The target was a DUF2795 domain-containing protein.

Target sequence: MAARPPQNDTSEPDSIEFGIAALADDVDTADIDYPADATEITRALDDVSVPIDAAGNTVAISDALAAAPKDRFDSRRDLLETLHPVFEEFRAKASKSLMGRLRSLVPF

Starting antibody Fv, numbered sequentially along each chain: VH: EVQLVESGGGLVQPGGSLRLSCAASGFTISNYYMHWVRQAPGKGLEWVAKIYPYSGSTYYADSVKGRFTISADTSKNTAYLQMNSLRAEDTAVYYCSRELGRGSSSALAYWGQGTLVTVSS VL: DIQMTQSPSSLSASVGDRVTITCRASQDIDNYLAWYQQKPGKAPKLLIYSTFMDASGVPSRFSGSRSGTDFTLTISSLQPEDFATYYCQQYISKDSTTFGQGTKVEIK

This is the structural model for those sequences.
Amino acid sequence: MAARPPQNDTSEPDSIEFGIAALADDVDTADIDYPADATEITRALDDVSVPIDAAGNTVAISDALAAAPKDRFDSRRDLLETLHPVFEEFRAKASKSLMGRLRSLVPF
Amino acid sequence: EVQLVESGGGLVQPGGSLRLSCAASGFTISNYYMHWVRQAPGKGLEWVAKIYPYSGSTYYADSVKGRFTISADTSKNTAYLQMNSLRAEDTAVYYCSRELGRGSSSALAYWGQGTLVTVSS
Amino acid sequence: DIQMTQSPSSLSASVGDRVTITCRASQDIDNYLAWYQQKPGKAPKLLIYSTFMDASGVPSRFSGSRSGTDFTLTISSLQPEDFATYYCQQYISKDSTTFGQGTKVEIK
């Protein structure tokens, strides 16, 4: 009879990551040579779709980069810090979409 | 300033051929998918083809597969649409368009003014 | 193939009205949805990409929203210059894209 694995390892669910946290894993795997521009980053990431909230919304990295205020990045930190407010804007607009639908259901 | 200028439209008989050009300025076409989208008179938009010039990857609508060929010459910053075996239903304004995002599926942010292709006896 | 069905085919509204245009996808397209405005004799103009994001220079009265595979373009206060035909477009597939058949907005 095989020994039972450590129970804390088998009983914990996987964490759910959004925005920068989710993107950071893909960025680390891609081995990007900085400085890099938006074209090089999109190619290295194979245009990954980044989950941005628990409602299942995603955004393609190419669309996120198109919304950023610049298209050339000196480091991993520069890239992630630049994209953070872009993901927050997307999340805010998605949230407003839900709020607008809920308000339209109220008779008054 | 991003600009796209289509040329090469005209009157052609059924079964004929025509080559459209899309001269791009203000950006390097190798970085973006370039599209052709057409609009028959009084009708809606119909996607035709796209190319990613960096890789040479091409994709076509079923209605034009085997008859149309999209290509690019990055040294001239120009995309092309070779149209063979033309039919009356190919009559349309043909727009060249560039995607917003780089190197991926993205929305069509920049459009030329179009070139008219008329296929008629 | 992913079909995009717009409704209504046309509508008439007064300046200042709230206008909604709906586009239904035949399958899940995530947030890969764009809206375009086309005025007679002109090329289309991108209004909204990634379901919620405003393209550059687009007035704030235009907004996008989503419920499942139903996507909505809203014009919060219709202006005379908003007389146009509007198209949705899905761009989830790498090898194809499709437009809705269009919605013509006429100002009373």

Every structure and every gain, loss or neutral result described here was computed, not measured.

## Variant 1: heavy-chain S106Y

The heavy-chain mutation S106Y, in CDR-H3, had a strongly negative predicted effect relative to the starting design, which served as the reference. S106 had hydrogen-bonded to target D63. With tyrosine, the antibody could not be placed reliably on the target, possibly because the ring was too large for the site.

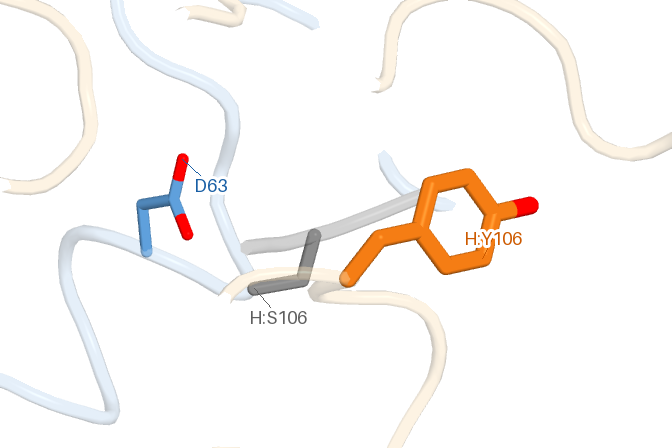
Heavy-chain S106Y near target D63, with the old side chain in gray, the new one in orange and the target in blue. The close-ups each come from a single predicted structure, whose polar contacts are dashed; a bond that most other predictions lack is treated as absent in the text.

## Variant 2: heavy-chain Y52L

For heavy-chain Y52L, in CDR-H2, the predicted effect was neutral, and the reference stayed unchanged. The tyrosine's hydrogen bond to target R43 disappeared, and leucine found no lasting contact. Heavy-chain R102 also stopped packing against target A38 and D71. These interactions apparently contributed little on balance.

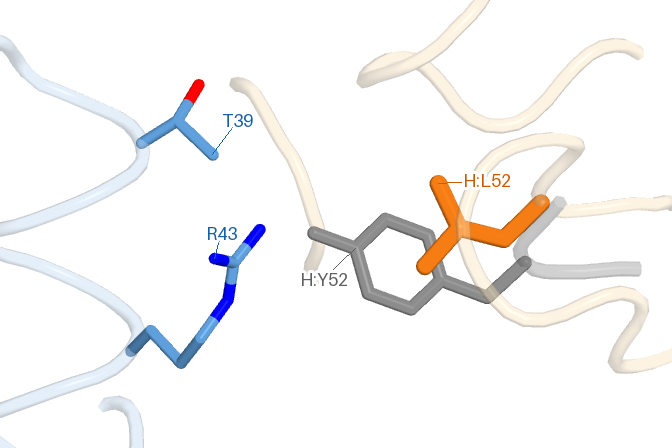
Heavy-chain Y52L with target T39 and R43.

## Variant 3: heavy-chain S106N

Heavy-chain S106N was neutral in its predicted effect and was not kept. Asparagine lost the serine's hydrogen bond to target D63 and formed nothing stable in its place. That bond therefore seemed dispensable, which pointed to bulk as the likelier problem with tyrosine at this position.

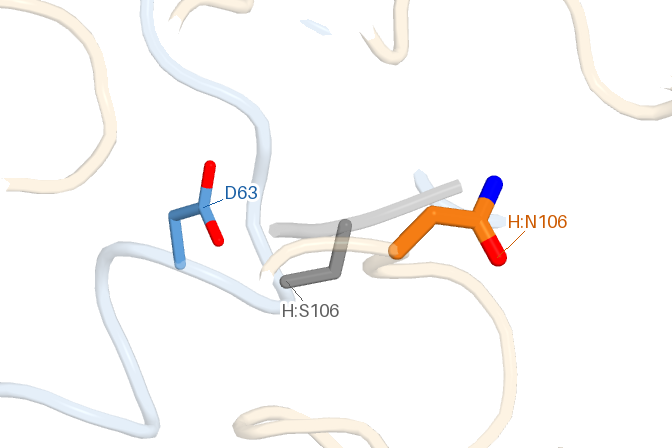
Heavy-chain S106N beside target D63.

## Variant 4: light-chain F52Y

Adding a hydroxyl in CDR-L2 through light-chain F52Y gave a negative predicted effect. F52 had rested against a helical patch formed by target F90, K93, A94 and S97. Tyrosine gained a hydrogen bond to target N57 and held most of the patch, but lost F90. The new polar bond probably did not make up for the aromatic packing.

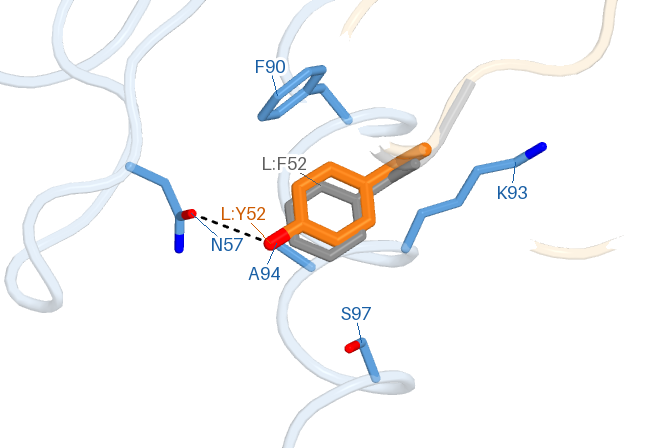
Light-chain F52Y among target N57, F90, K93, A94 and S97.

## Variant 5: heavy-chain Y52D

The predicted effect of heavy-chain Y52D was positive, and this variant became the reference. Where tyrosine had hydrogen-bonded to target R43, aspartate only grazed it. Heavy-chain R102 meanwhile gained a backbone hydrogen bond to target T42 and lost its packing against D71. Since leucine had been neutral here, the benefit may have come from placing a negative charge near R43, an attraction that needs no close contact.

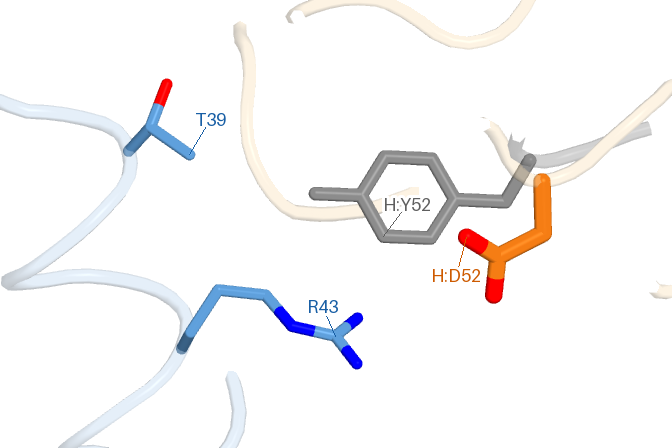
Heavy-chain Y52D with target T39 and R43.

## Variant 6: light-chain Y32N

In CDR-L1, light-chain Y32N had a neutral predicted effect and was not carried forward. Y32 had hydrogen-bonded to target S49 and lain against A60, both in strands, whereas asparagine made no persistent contact. The tyrosine thus seemed to add less than its contacts suggested.

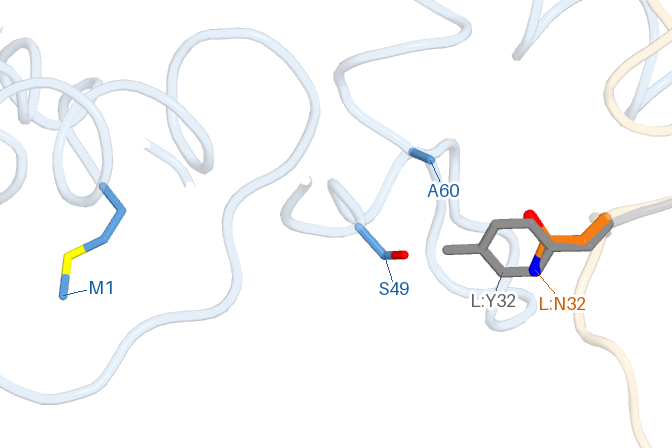
Light-chain Y32N shown with target M1, S49 and A60.

## Variant 7: light-chain F52I

Light-chain F52I produced a large negative predicted effect. Isoleucine still touched target K93 and A94 but no longer reached F90 or S97. The losses spread: light-chain N31 let go of target N57 and F90, and light-chain S50 of target D63, although light-chain M53 gained packing against target K93. The flat phenyl ring may have helped seat the neighboring residues in a way that a shorter, branched side chain could not.

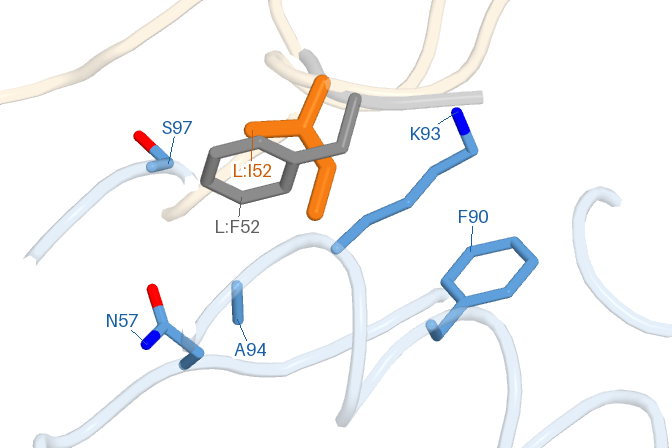
Light-chain F52I among target N57, F90, K93, A94 and S97.

## Variant 8: light-chain S50D

With light-chain S50D, in CDR-L2, the predicted effect was strongly negative. Serine had sat directly against target D63, and the variant yielded no dependable model of the complex. Repulsion between the new carboxylate and that of D63 was a plausible cause.

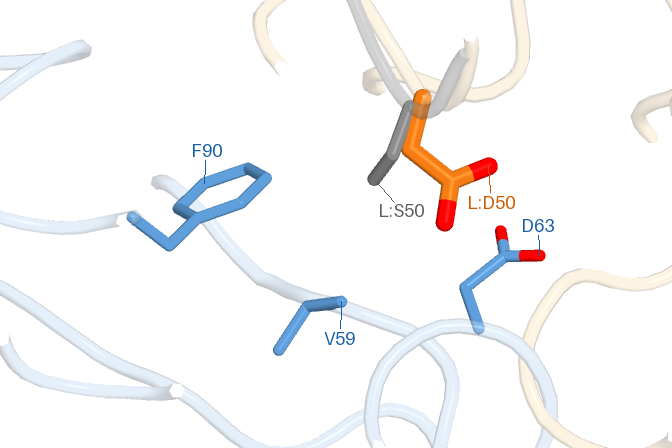
Light-chain S50D, overlaid on the earlier design's pose, with target V59, D63 and F90.

## Variant 9: light-chain S50I

A hydrophobic mutation at the same position, light-chain S50I, had a negative predicted effect. Isoleucine kept the contact with target D63 and added V59 and F90. In CDR-H3, however, heavy-chain R102 lost its backbone hydrogen bond to target T42, and heavy-chain S104 lost its bonding and packing with target D47. The extra bulk may have shifted the antibody, trading heavy-chain contacts for local ones.

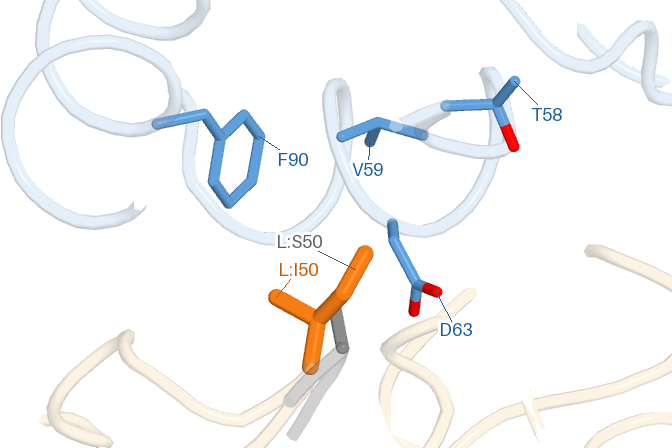
Light-chain S50I with target T58, V59, D63 and F90.

## Variant 10: heavy-chain R102G

Removing a CDR-H3 side chain through heavy-chain R102G had a positive predicted effect, and the mutation joined heavy-chain Y52D in the reference. Arginine had formed salt bridges with target D37 and D71, packed against A38 and T39, and hydrogen-bonded to T39, with a backbone bond to T42 as well. Glycine merely brushed target T39, T42 and S62. The contacts did not explain the gain, though glycine may have let the loop adopt a less strained shape.

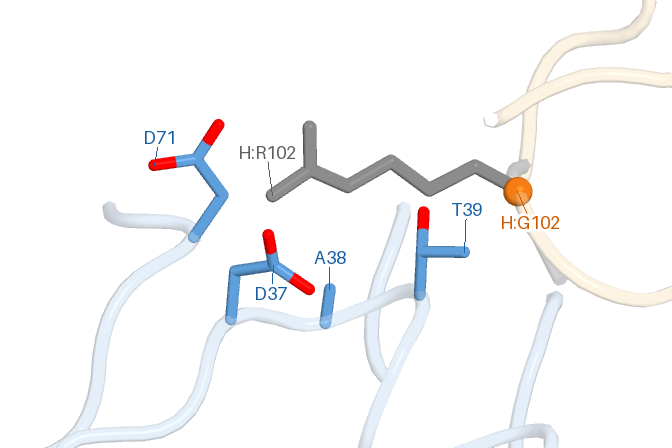
Heavy-chain R102G with target D37, A38, T39 and D71.

## Variant 11: light-chain Y49F

The light-chain framework mutation Y49F left the reference in place, as its predicted effect was neutral. Y49 had packed against target D63 and hydrogen-bonded to the backbone of A67. Phenylalanine packed against both, and light-chain Y91 gained packing against D63. The ring appeared to be sufficient without its hydroxyl.

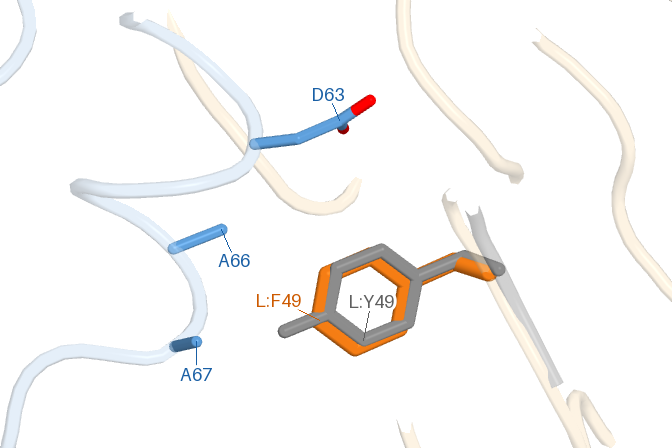
Light-chain Y49F beside target D63, A66 and A67.

## Variant 12: heavy-chain S104D

A negative predicted effect followed from heavy-chain S104D, in CDR-H3. Serine had hydrogen-bonded to target D47 and packed against it. Aspartate made a backbone hydrogen bond to D47 but brought its charge close to target D46, and that repulsion probably accounted for the decline. Farther away, light-chain S67 gained a hydrogen bond to target R101, while light-chain M53 lost contact with target E89.

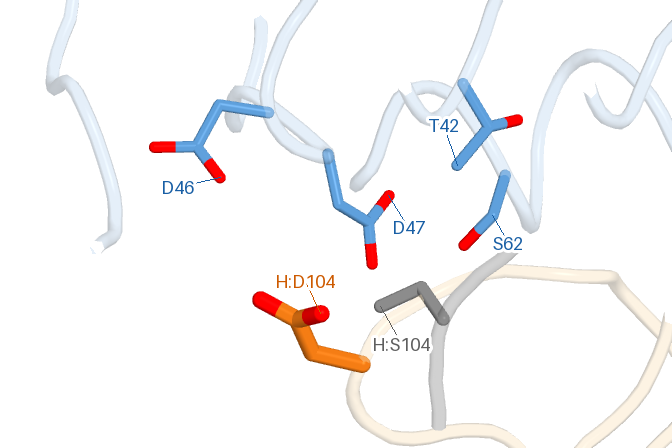
Heavy-chain S104D with target T42, D46, D47 and S62.

## Variant 13: light-chain F52S

Light-chain F52S was strongly negative in its predicted effect. With the ring that had covered target F90, K93, A94 and S97 gone, no trustworthy bound arrangement emerged. A small polar side chain presumably could not cover this patch, consistent with the need for phenylalanine suggested by the tyrosine and isoleucine variants.

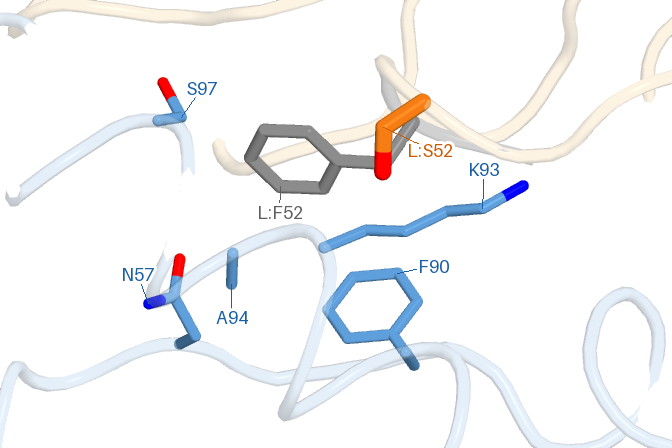
Light-chain F52S, overlaid on the earlier design's pose, with target N57, F90, K93, A94 and S97.

## Variant 14: heavy-chain G103E

For heavy-chain G103E, in CDR-H3, the predicted effect was negative by a wide margin. Glycine had only skimmed target T39, T42 and R43. Glutamate packed against T42 and R43 and formed a salt bridge with R43, so the contacts alone gave no reason for the drop. The loop may have needed the close approach or backbone angles that glycine allows.

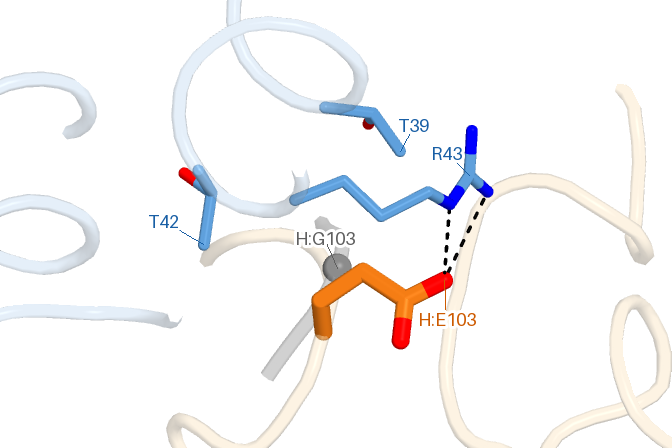
Heavy-chain G103E next to target T39, T42 and R43.

## Variant 15: light-chain N31H

The CDR-L1 mutation light-chain N31H had a negative predicted effect. Asparagine had hydrogen-bonded to target N57 while touching F90. Histidine kept a hydrogen bond to N57 and packed against it, but lost F90. As with light-chain F52Y and F52I, reduced contact with this aromatic target residue was a possible cause.

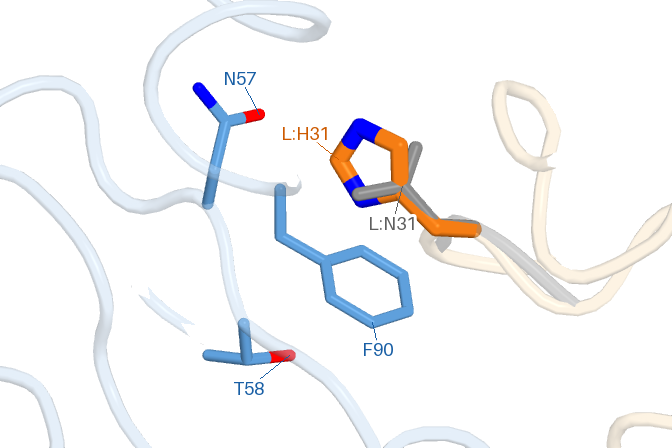
Light-chain N31H with target N57, T58 and F90.

## Variant 16: heavy-chain G103L

Heavy-chain G103L gave a strongly negative predicted effect. Leucine packed against target T39, replacing the glycine's glancing contacts with T39, T42 and R43. A charged and a hydrophobic residue had now both fared badly here, which suggested that the cost lay in losing glycine's small size or flexibility.

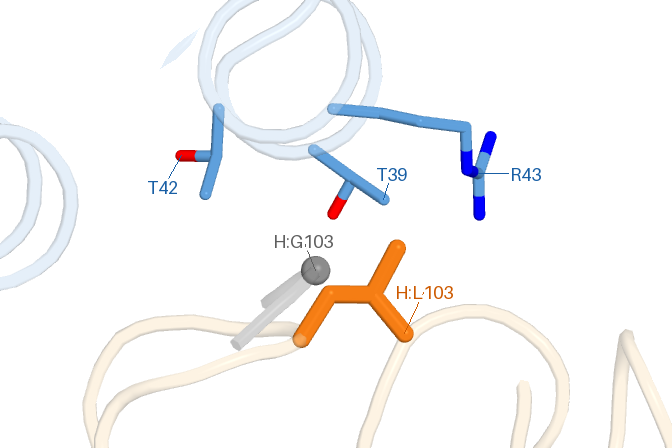
Heavy-chain G103L next to target T39, T42 and R43.

## Variant 17: light-chain Y32R

Light-chain Y32R had a positive predicted effect and was taken into the reference. Arginine gave up the tyrosine's hydrogen bond to target S49 but still lay against A60, and it added salt bridges with D47 and D63 and a hydrogen bond to S62. Target D63 also gained a hydrogen bond from light-chain S50 and packing from light-chain Y91. Given that asparagine had been neutral here, the gain probably came from a long, positively charged side chain reaching the acidic residues.

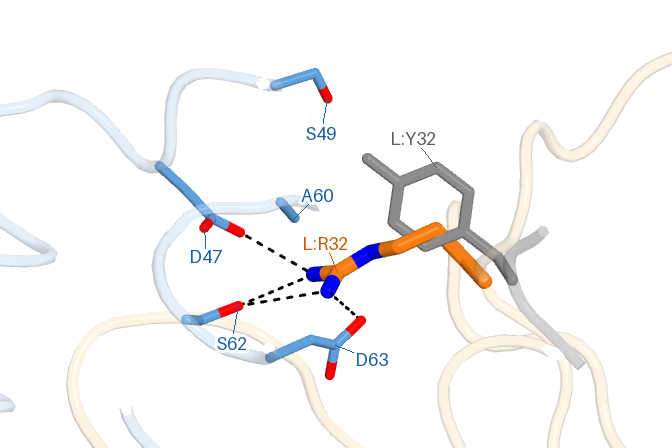
Light-chain Y32R with target D47, S49, A60, S62 and D63.

## The resulting design

The best design carried heavy-chain Y52D and R102G together with light-chain Y32R. Their combined predicted effect relative to the start was strongly positive, and the interface was modelled with confidence.

Final sequence: VH: EVQLVESGGGLVQPGGSLRLSCAASGFTISNYYMHWVRQAPGKGLEWVAKIDPYSGSTYYADSVKGRFTISADTSKNTAYLQMNSLRAEDTAVYYCSRELGGGSSSALAYWGQGTLVTVSS VL: DIQMTQSPSSLSASVGDRVTITCRASQDIDNRLAWYQQKPGKAPKLLIYSTFMDASGVPSRFSGSRSGTDFTLTISSLQPEDFATYYCQQYISKDSTTFGQGTKVEIK

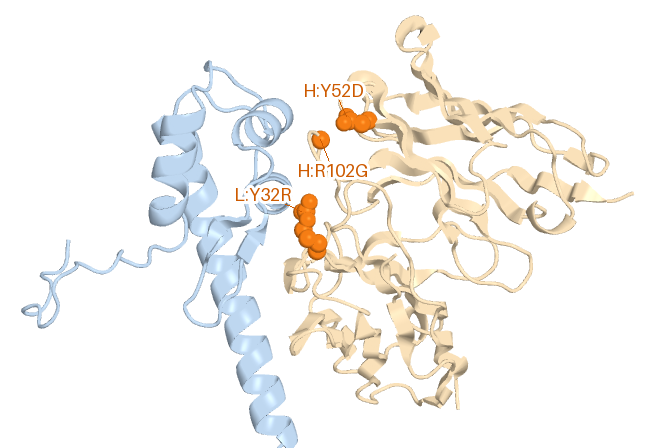
The whole final complex, with the target in pale blue, the binder in pale orange and the side chains that differ from the start as orange spheres.

## What the predictions favored

On the target helix bearing F90, K93, A94 and S97, the predictions favored phenylalanine at light-chain 52 over tyrosine, isoleucine or serine. Light-chain N31, which linked target N57 and F90, was preferred to histidine. Light-chain M53 packed on the same helix and light-chain D54 paired with target K93, although neither was varied.

Around target D46, D47 and D63, the predictions favored a positive charge at light-chain 32, with serines at light-chain 50 and heavy-chain 104. Either tyrosine or phenylalanine served at light-chain 49. Near target T39, T42 and R43, they favored aspartate at heavy-chain 52 and glycine at heavy-chain 102 and 103.

The changes to avoid were acidic residues at light-chain 50 or heavy-chain 104, bulky ones at light-chain 50 or heavy-chain 103 and 106, and mutations that gave up contact with target F90. Added contacts alone were a poor guide: the predictions favored matched charges, preserved aromatic packing and small side chains at the tip of CDR-H3.